Biochemist: A phenylalanine at the end of a helix marks this site on the target, a Nitrosopumilus output domain-containing protein from a Thermoprotei archaeon.

The target sequence is: MSVADWARLFIQAVDDALSMFGHTVKEVVLFYAKTKYGINETEIPFKLELFEDCLYEIFGEASKIIVRQIIEKFSERAEFRVKVERLCDLSRFMEDFPYPP

The 80-residue minibinder starts as: MNEFEEFQIKLLEISKKYKDDEEASEIILSAMMIVNSGRQANDKEKLKKEIKEDEEIRDFIEENKDKYPDLYNIYKKILQ

In silico complex, binder last:
Amino acid sequence: MSVADWARLFIQAVDDALSMFGHTVKEVVLFYAKTKYGINETEIPFKLELFEDCLYEIFGEASKIIVRQIIEKFSERAEFRVKVERLCDLSRFMEDFPYPP
Amino acid sequence: MNEFEEFQIKLLEISKKYKDDEEASEIILSAMMIVNSGRQANDKEKLKKEIKEDEEIRDFIEENKDKYPDLYNIYKKILQ
């Protein structure tokens, strides 16, 4: 799996997970990430720690639920079980695992 | 903006208010998912049934209505 492939799947997983709470909620989160944190949606896979900070600012401790959903959706789309608890751990996982970031 | 989207926005506002309260935040996110399921089906009766039958959401909101009156108010509004 190439870097472009996993990044695309991850963006789709973010969309899937946020959409569980509603399209309007997803749009607010993505708008906030772009305007407050300078993160365009296509950049999220490369700014995971910053995006996780953004989710925490919006949702506080409940952001853990959203992070878990993102990781589950990514595991489904990648057809490979990813066992991390934080988004920032995902980048280290991808560096150390057989298929690329 | 339709009524489902109004519920979603209100729940998001309440979630931000209680973001440091883990249990309340989890309940609010669960409610958002049920509202979205009703919106996708365009079915208010599905929404009412599912949110009422969710024991965890119902019990938390009703038992803690004095602590989270705005959450209680939106819950009752969804059910009306």

Structural biologist: Every structure and binding outcome here is computed, not measured. The starting design, our first reference, has no reliable docked position.

Biochemist: Is Q8L predicted to weaken or strengthen the association?

Structural biologist: Weaken it. Neither glutamine nor leucine in the binder's first helix gives a trustworthy complex, so contacts cannot explain why.

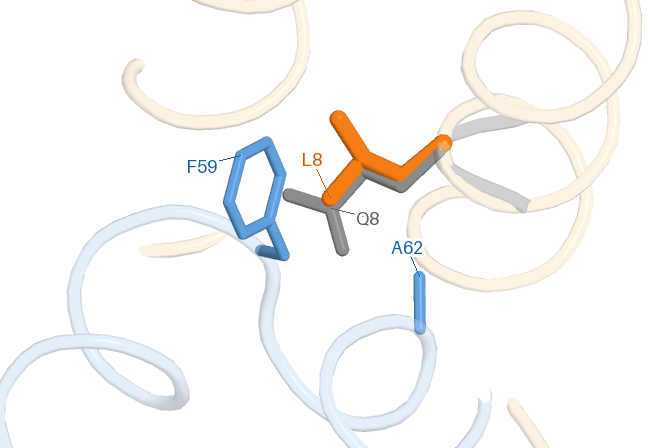
Q8L overlaid near target Phe59 and Ala62, with the old side chain gray, the new one orange and target residues blue. The close-ups each come from a single predicted structure, whose polar contacts are dashed; the text goes by what most predictions agree on, which may be fewer bonds.

Biochemist: Up, down or flat: where does L29Y+M32E send predicted binding?

Structural biologist: Flat. These second-helix mutations add polar groups, but the binder still has no settled placement.

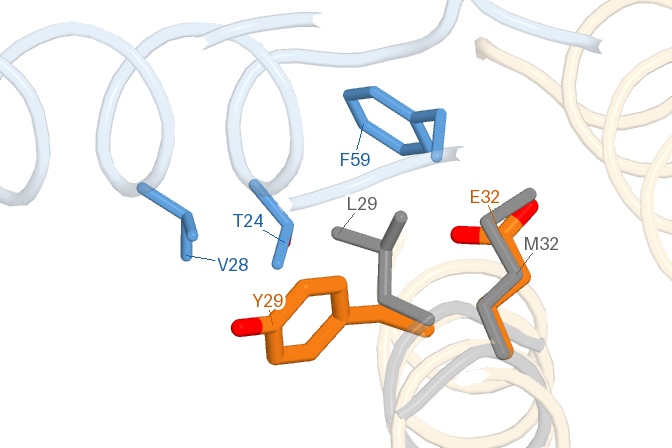
L29Y+M32E overlaid near target Thr24, Val28 and Phe59.

Biochemist: What would you expect E22K+N36Y to do?

Structural biologist: Probably weaken binding. The second helix gains a charge reversal and an aromatic ring. Docking stays uncertain, and neither mutation can be singled out.

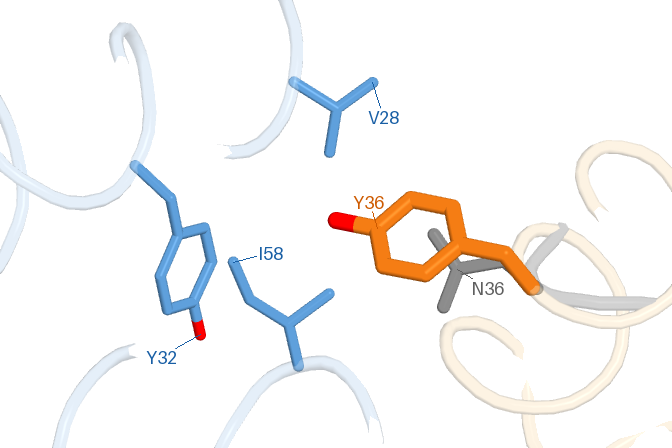
N36Y overlaid near target Val28, Tyr32 and Ile58.

Biochemist: What's the predicted outcome of I9L?

Structural biologist: An improvement, making it the reference. A credible complex appears, with Leu9 of the first helix against target Thr24. Moving the side chain's branch away from the backbone may suit both helix and contact.

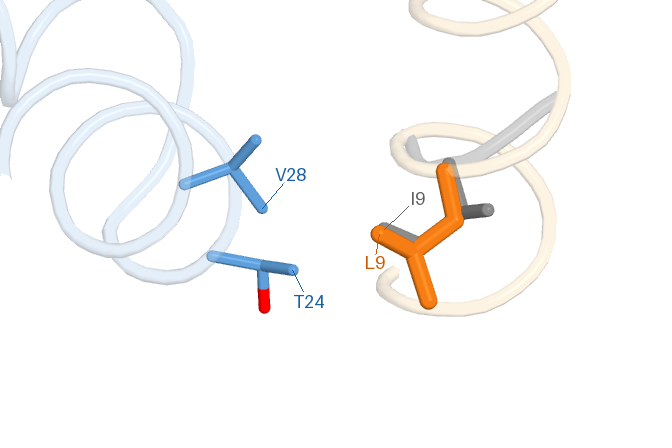
I9L with target Thr24 and Val28.

Biochemist: Would I27T+R39E hurt the modelled grip?

Structural biologist: No, it improves greatly, and both mutations stay. Binder Arg39 only grazes target His23, while Glu39 and either residue at 27 make no lasting contact. Elsewhere, binder Gln8 now hydrogen-bonds to the backbone of target Phe21 and meets Val25, and binder Ser15 bonds to the backbone of target Ile58. The benefit looks indirect and cannot be assigned to either mutation.

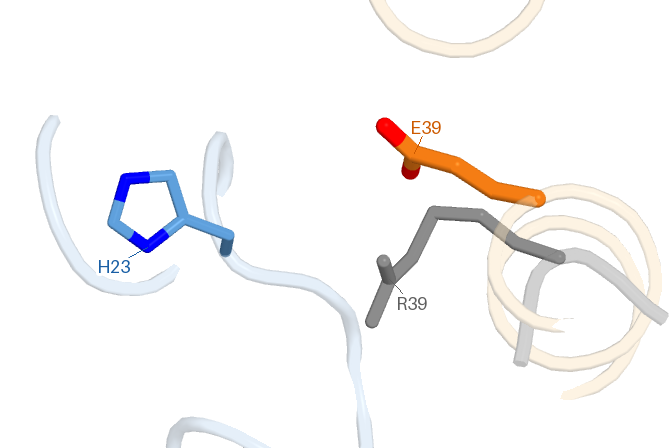
R39E with target His23.

Biochemist: Is E22K alone predicted to be better, worse or the same?

Structural biologist: Better, so it joins the reference. Both side chains lie against target Glu61, and lysine presumably relieves repulsion between two acids.

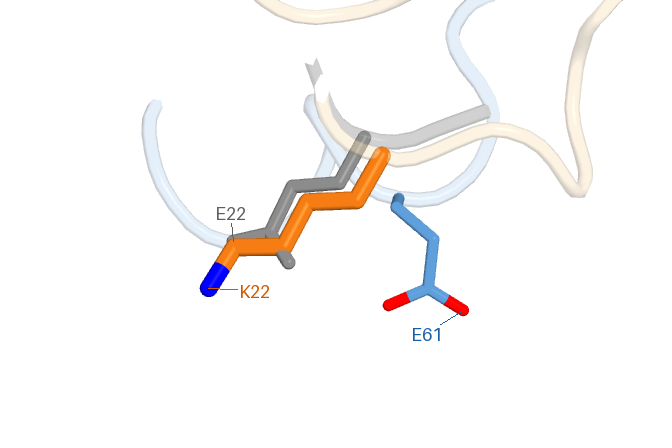
E22K with target Glu61.

Biochemist: Does L29D strengthen or weaken the computed association?

Structural biologist: It weakens it severely. Binder Leu29 nestles among target Phe21, Phe59, Ala62, Ile65 and Ile66. With aspartate, reliable docking disappears, probably because burying a charge in this greasy patch is costly.

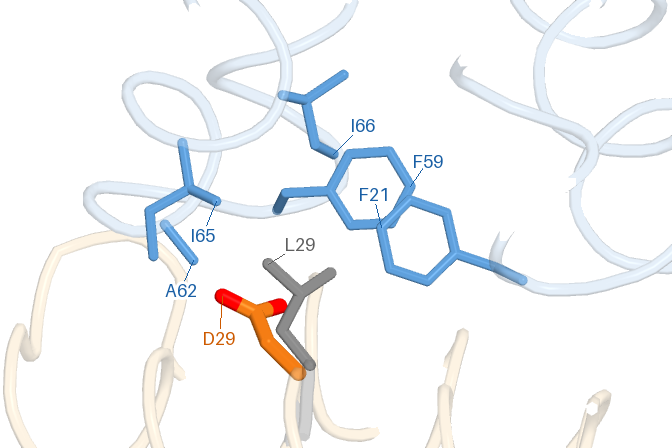
L29D on the earlier pose, with target Phe21, Phe59, Ala62, Ile65 and Ile66.

Biochemist: Is predicted binding up, down or flat with E39I?

Structural biologist: Down. Neither residue holds the target steadily. Binder Lys19 gains contact with target Tyr56, but binder Asn36 loses its backbone hydrogen bond to target Ser19 and its contact with Gly22, which may explain the decline.

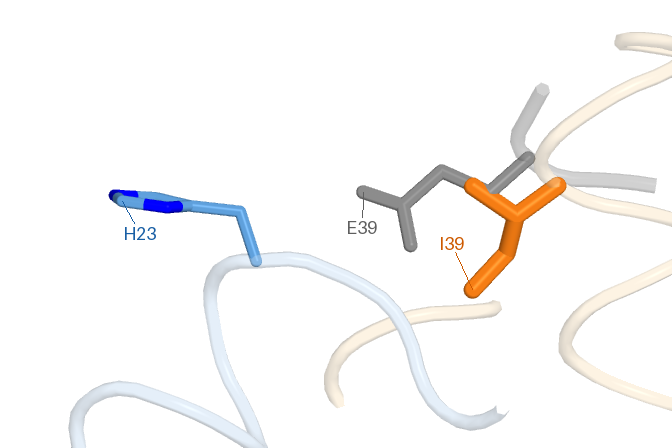
E39I with target His23.

Biochemist: What do you expect from K19L+N36L?

Structural biologist: Probably much weaker binding. Lys19, in the binder's loop, forms a salt bridge with target Glu57 and a backbone-to-backbone hydrogen bond with Glu61. Binder Asn36 bonds to the backbones of target Ser19, Met20 and Gly22. Leucine side chains offer neither charge nor hydrogen bonds, and no dependable complex remains, though the two effects cannot be separated.

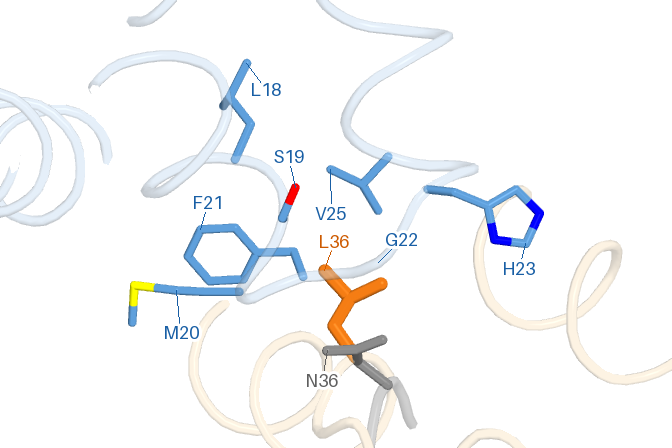
N36L on the earlier pose, with target Ser19, Met20, Phe21 and Gly22.

Biochemist: What's the modelled result of K22E+S25D?

Structural biologist: A large reduction. Binder Glu22 again puts a like charge beside target Glu61. Binder Asp25 touches target Ala62 as serine does, but binder Glu26 loses that contact. Both added acids could contribute.

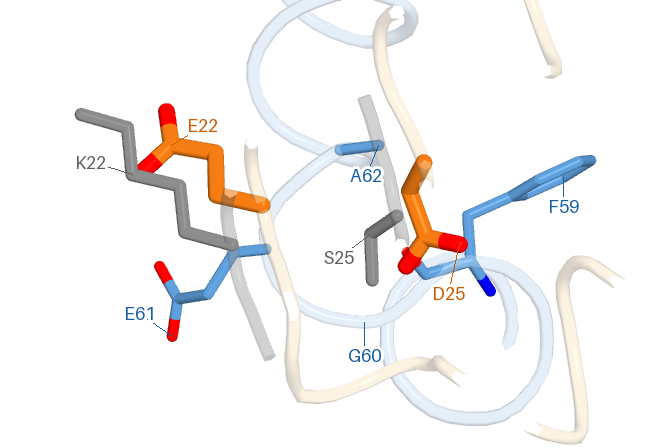
K22E+S25D with target Glu61 and Ala62.

Biochemist: Would S25L loosen the predicted grip?

Structural biologist: Yes, sharply. Binder Ser25 sits against target Ala62, and leucine leaves no convincing placement. Taken with the aspartate trial, this suggests room for only a small side chain.

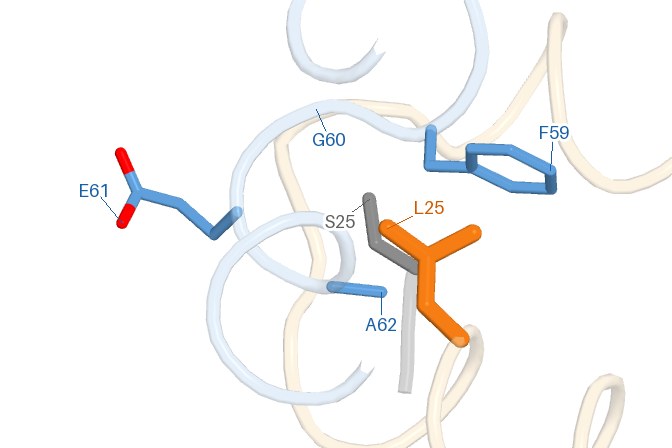
S25L with target Phe59, Gly60, Glu61 and Ala62.

Biochemist: Does L9Y+D20L model as better, worse or the same?

Structural biologist: Far worse. In the reference, binder Leu9 meets target Thr24, and loop residue Asp20 hydrogen-bonds to target Tyr56. The variant no longer docks reliably. Tyrosine may be too bulky, but this trial does not isolate it.

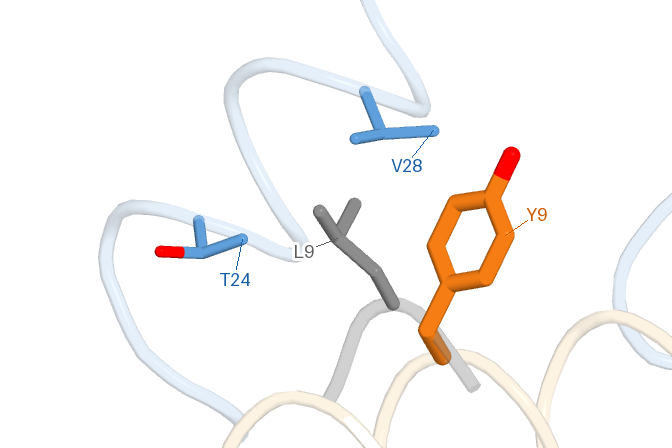
L9Y on the earlier pose, with target Thr24 and Val28.

Biochemist: Should K19M weaken or strengthen the predicted association?

Structural biologist: Weaken it greatly. Methionine keeps the backbone bond to target Glu61 and rests on Tyr56, Glu57 and Gly60, but the salt bridge is gone. Binder Lys16 and Glu26 also lose contact with target Ile58 and Ala62, respectively. Packing apparently cannot replace the charge.

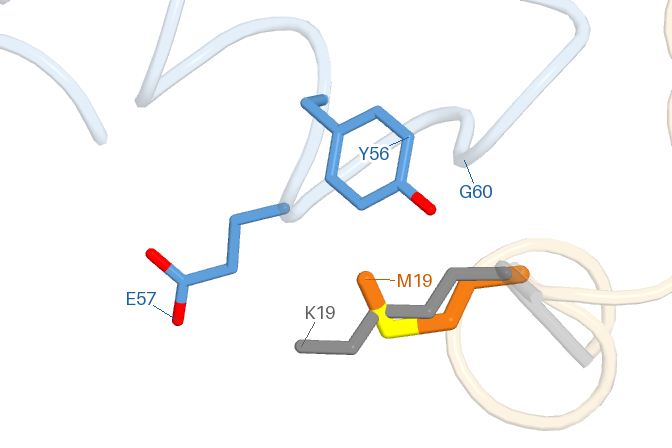
K19M with target Tyr56, Glu57 and Gly60.

Biochemist: And N36D: up, down or flat in the prediction?

Structural biologist: Down. Aspartate still touches target Phe21 and Gly22, but loses asparagine's backbone hydrogen bonds, despite new packing by binder Gln8 and Lys19. Asparagine's amide can donate to backbone carbonyls, which a carboxylate cannot, and that is the likely difference.

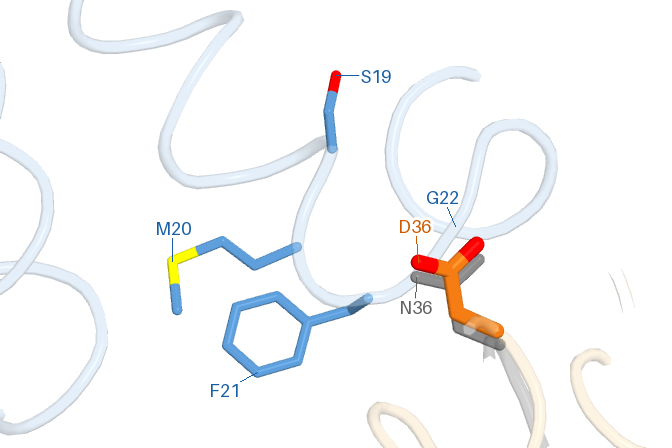
N36D with target Ser19, Met20, Phe21 and Gly22.

Biochemist: What would you expect of D20K?

Structural biologist: Probably stronger binding, and it becomes the reference. The hydrogen bond to target Tyr56 goes, and lysine merely brushes Tyr56 and Glu61. Binder Gln8 gains target Thr24 and binder Lys19 gains target Tyr56, while binder Asn36 loses its bond to target Ser19. Positive charge plausibly suits this acidic stretch.

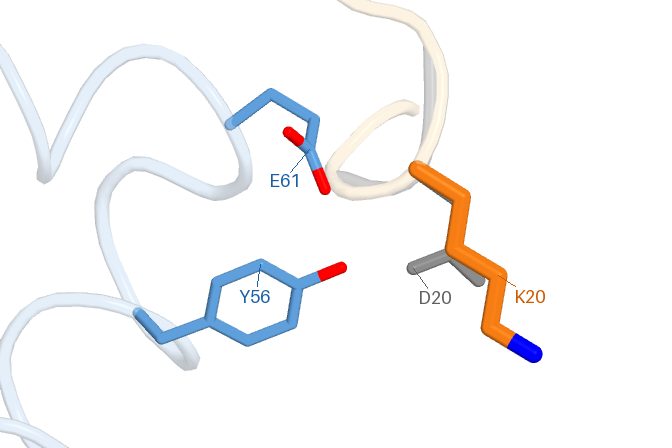
D20K with target Tyr56 and Glu61.

Biochemist: What's the computed outcome of E26I?

Structural biologist: No meaningful shift, so glutamate stays. It touches target Ala62 and Ile65, whereas isoleucine keeps only Ile65. Binder Met33 picks up target Met20, perhaps compensating.

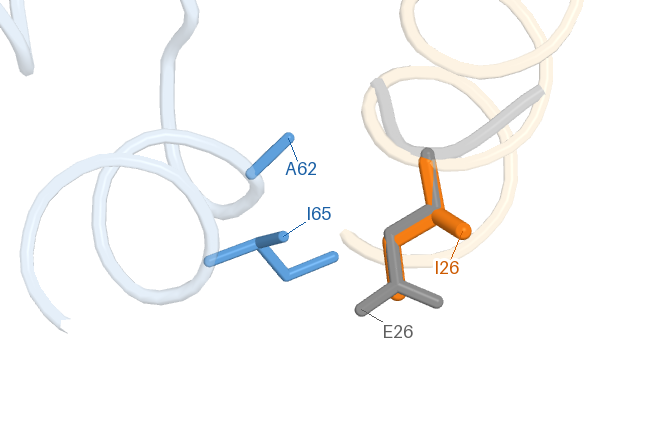
E26I with target Ala62 and Ile65.

Biochemist: Would K16M hurt the grip?

Structural biologist: No, predicted binding holds steady, and the reference stands. Methionine keeps lysine's contact with target Ile58 and adds Tyr32, suggesting that charge is dispensable at this first-helix position.

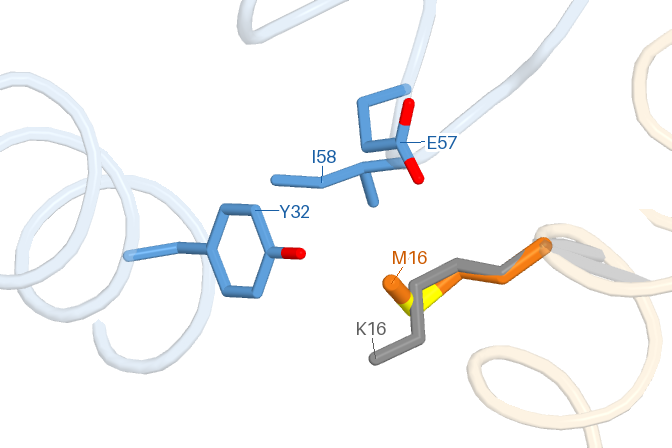
K16M with target Tyr32, Glu57 and Ile58.

Biochemist: Is S30G better, worse or the same in the prediction?

Structural biologist: The same, so serine remains. Neither residue maintains contact with the target, and the second helix seems to tolerate glycine here.

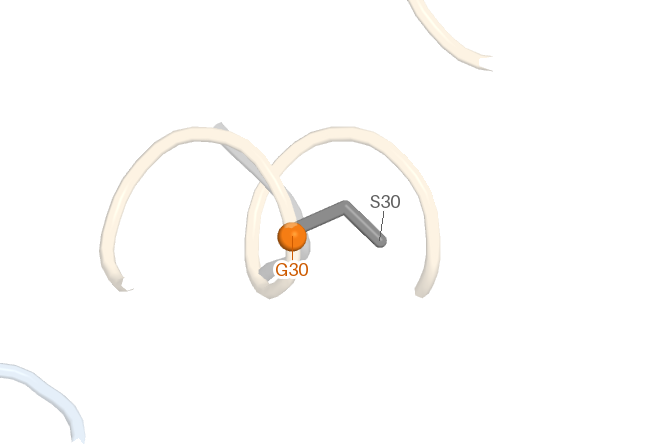
S30G, with no target residue close enough to draw.

Biochemist: Does L12I weaken or strengthen the modelled association?

Structural biologist: Neither, and leucine stays. It lies against target Val25, Val28 and Phe59. Isoleucine loses Phe59 but keeps both valines, which apparently suffices.

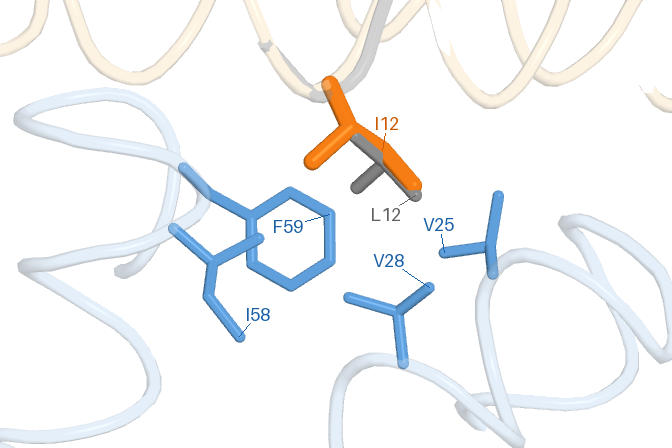
L12I with target Val25, Val28, Ile58 and Phe59.

Biochemist: Which design is best overall?

Structural biologist: The one carrying I9L+D20K+E22K+I27T+R39E. It is predicted to bind far better than the start, with a confidently modelled interface.

Its sequence is: MNEFEEFQLKLLEISKKYKKDKEASETILSAMMIVNSGEQANDKEKLKKEIKEDEEIRDFIEENKDKYPDLYNIYKKILQ

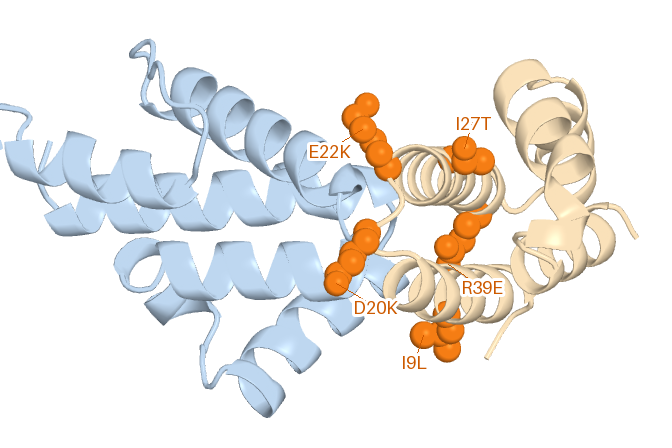
The final complex, with the target pale blue, the binder pale orange and side chains that differ from the start as orange spheres.

Biochemist: So what does this target want from a binder?

Structural biologist: The predictions favor a hydrophobic center, with binder Leu29 in the patch around target Phe21 and Phe59, flanked by binder Met32 and Met33. They also favor leucine at binder position 9 against target Thr24, and leucine or isoleucine at 12 against the target's valines.

Around that center, they favor hydrogen bonds to the target backbone from binder Gln8, Ser15 and Asn36, and lysines at binder positions 19, 20 and 22 near target Glu57 and Glu61. Binder position 25 appears to need a small residue, and glutamate beats isoleucine at 39, while 16, 26 and 30 tolerate the substitutions tried.

They argue against burying a charge at 29, adding bulk at 25, removing the charge at 19, losing the amide at 36, or placing acids beside the target's glutamates.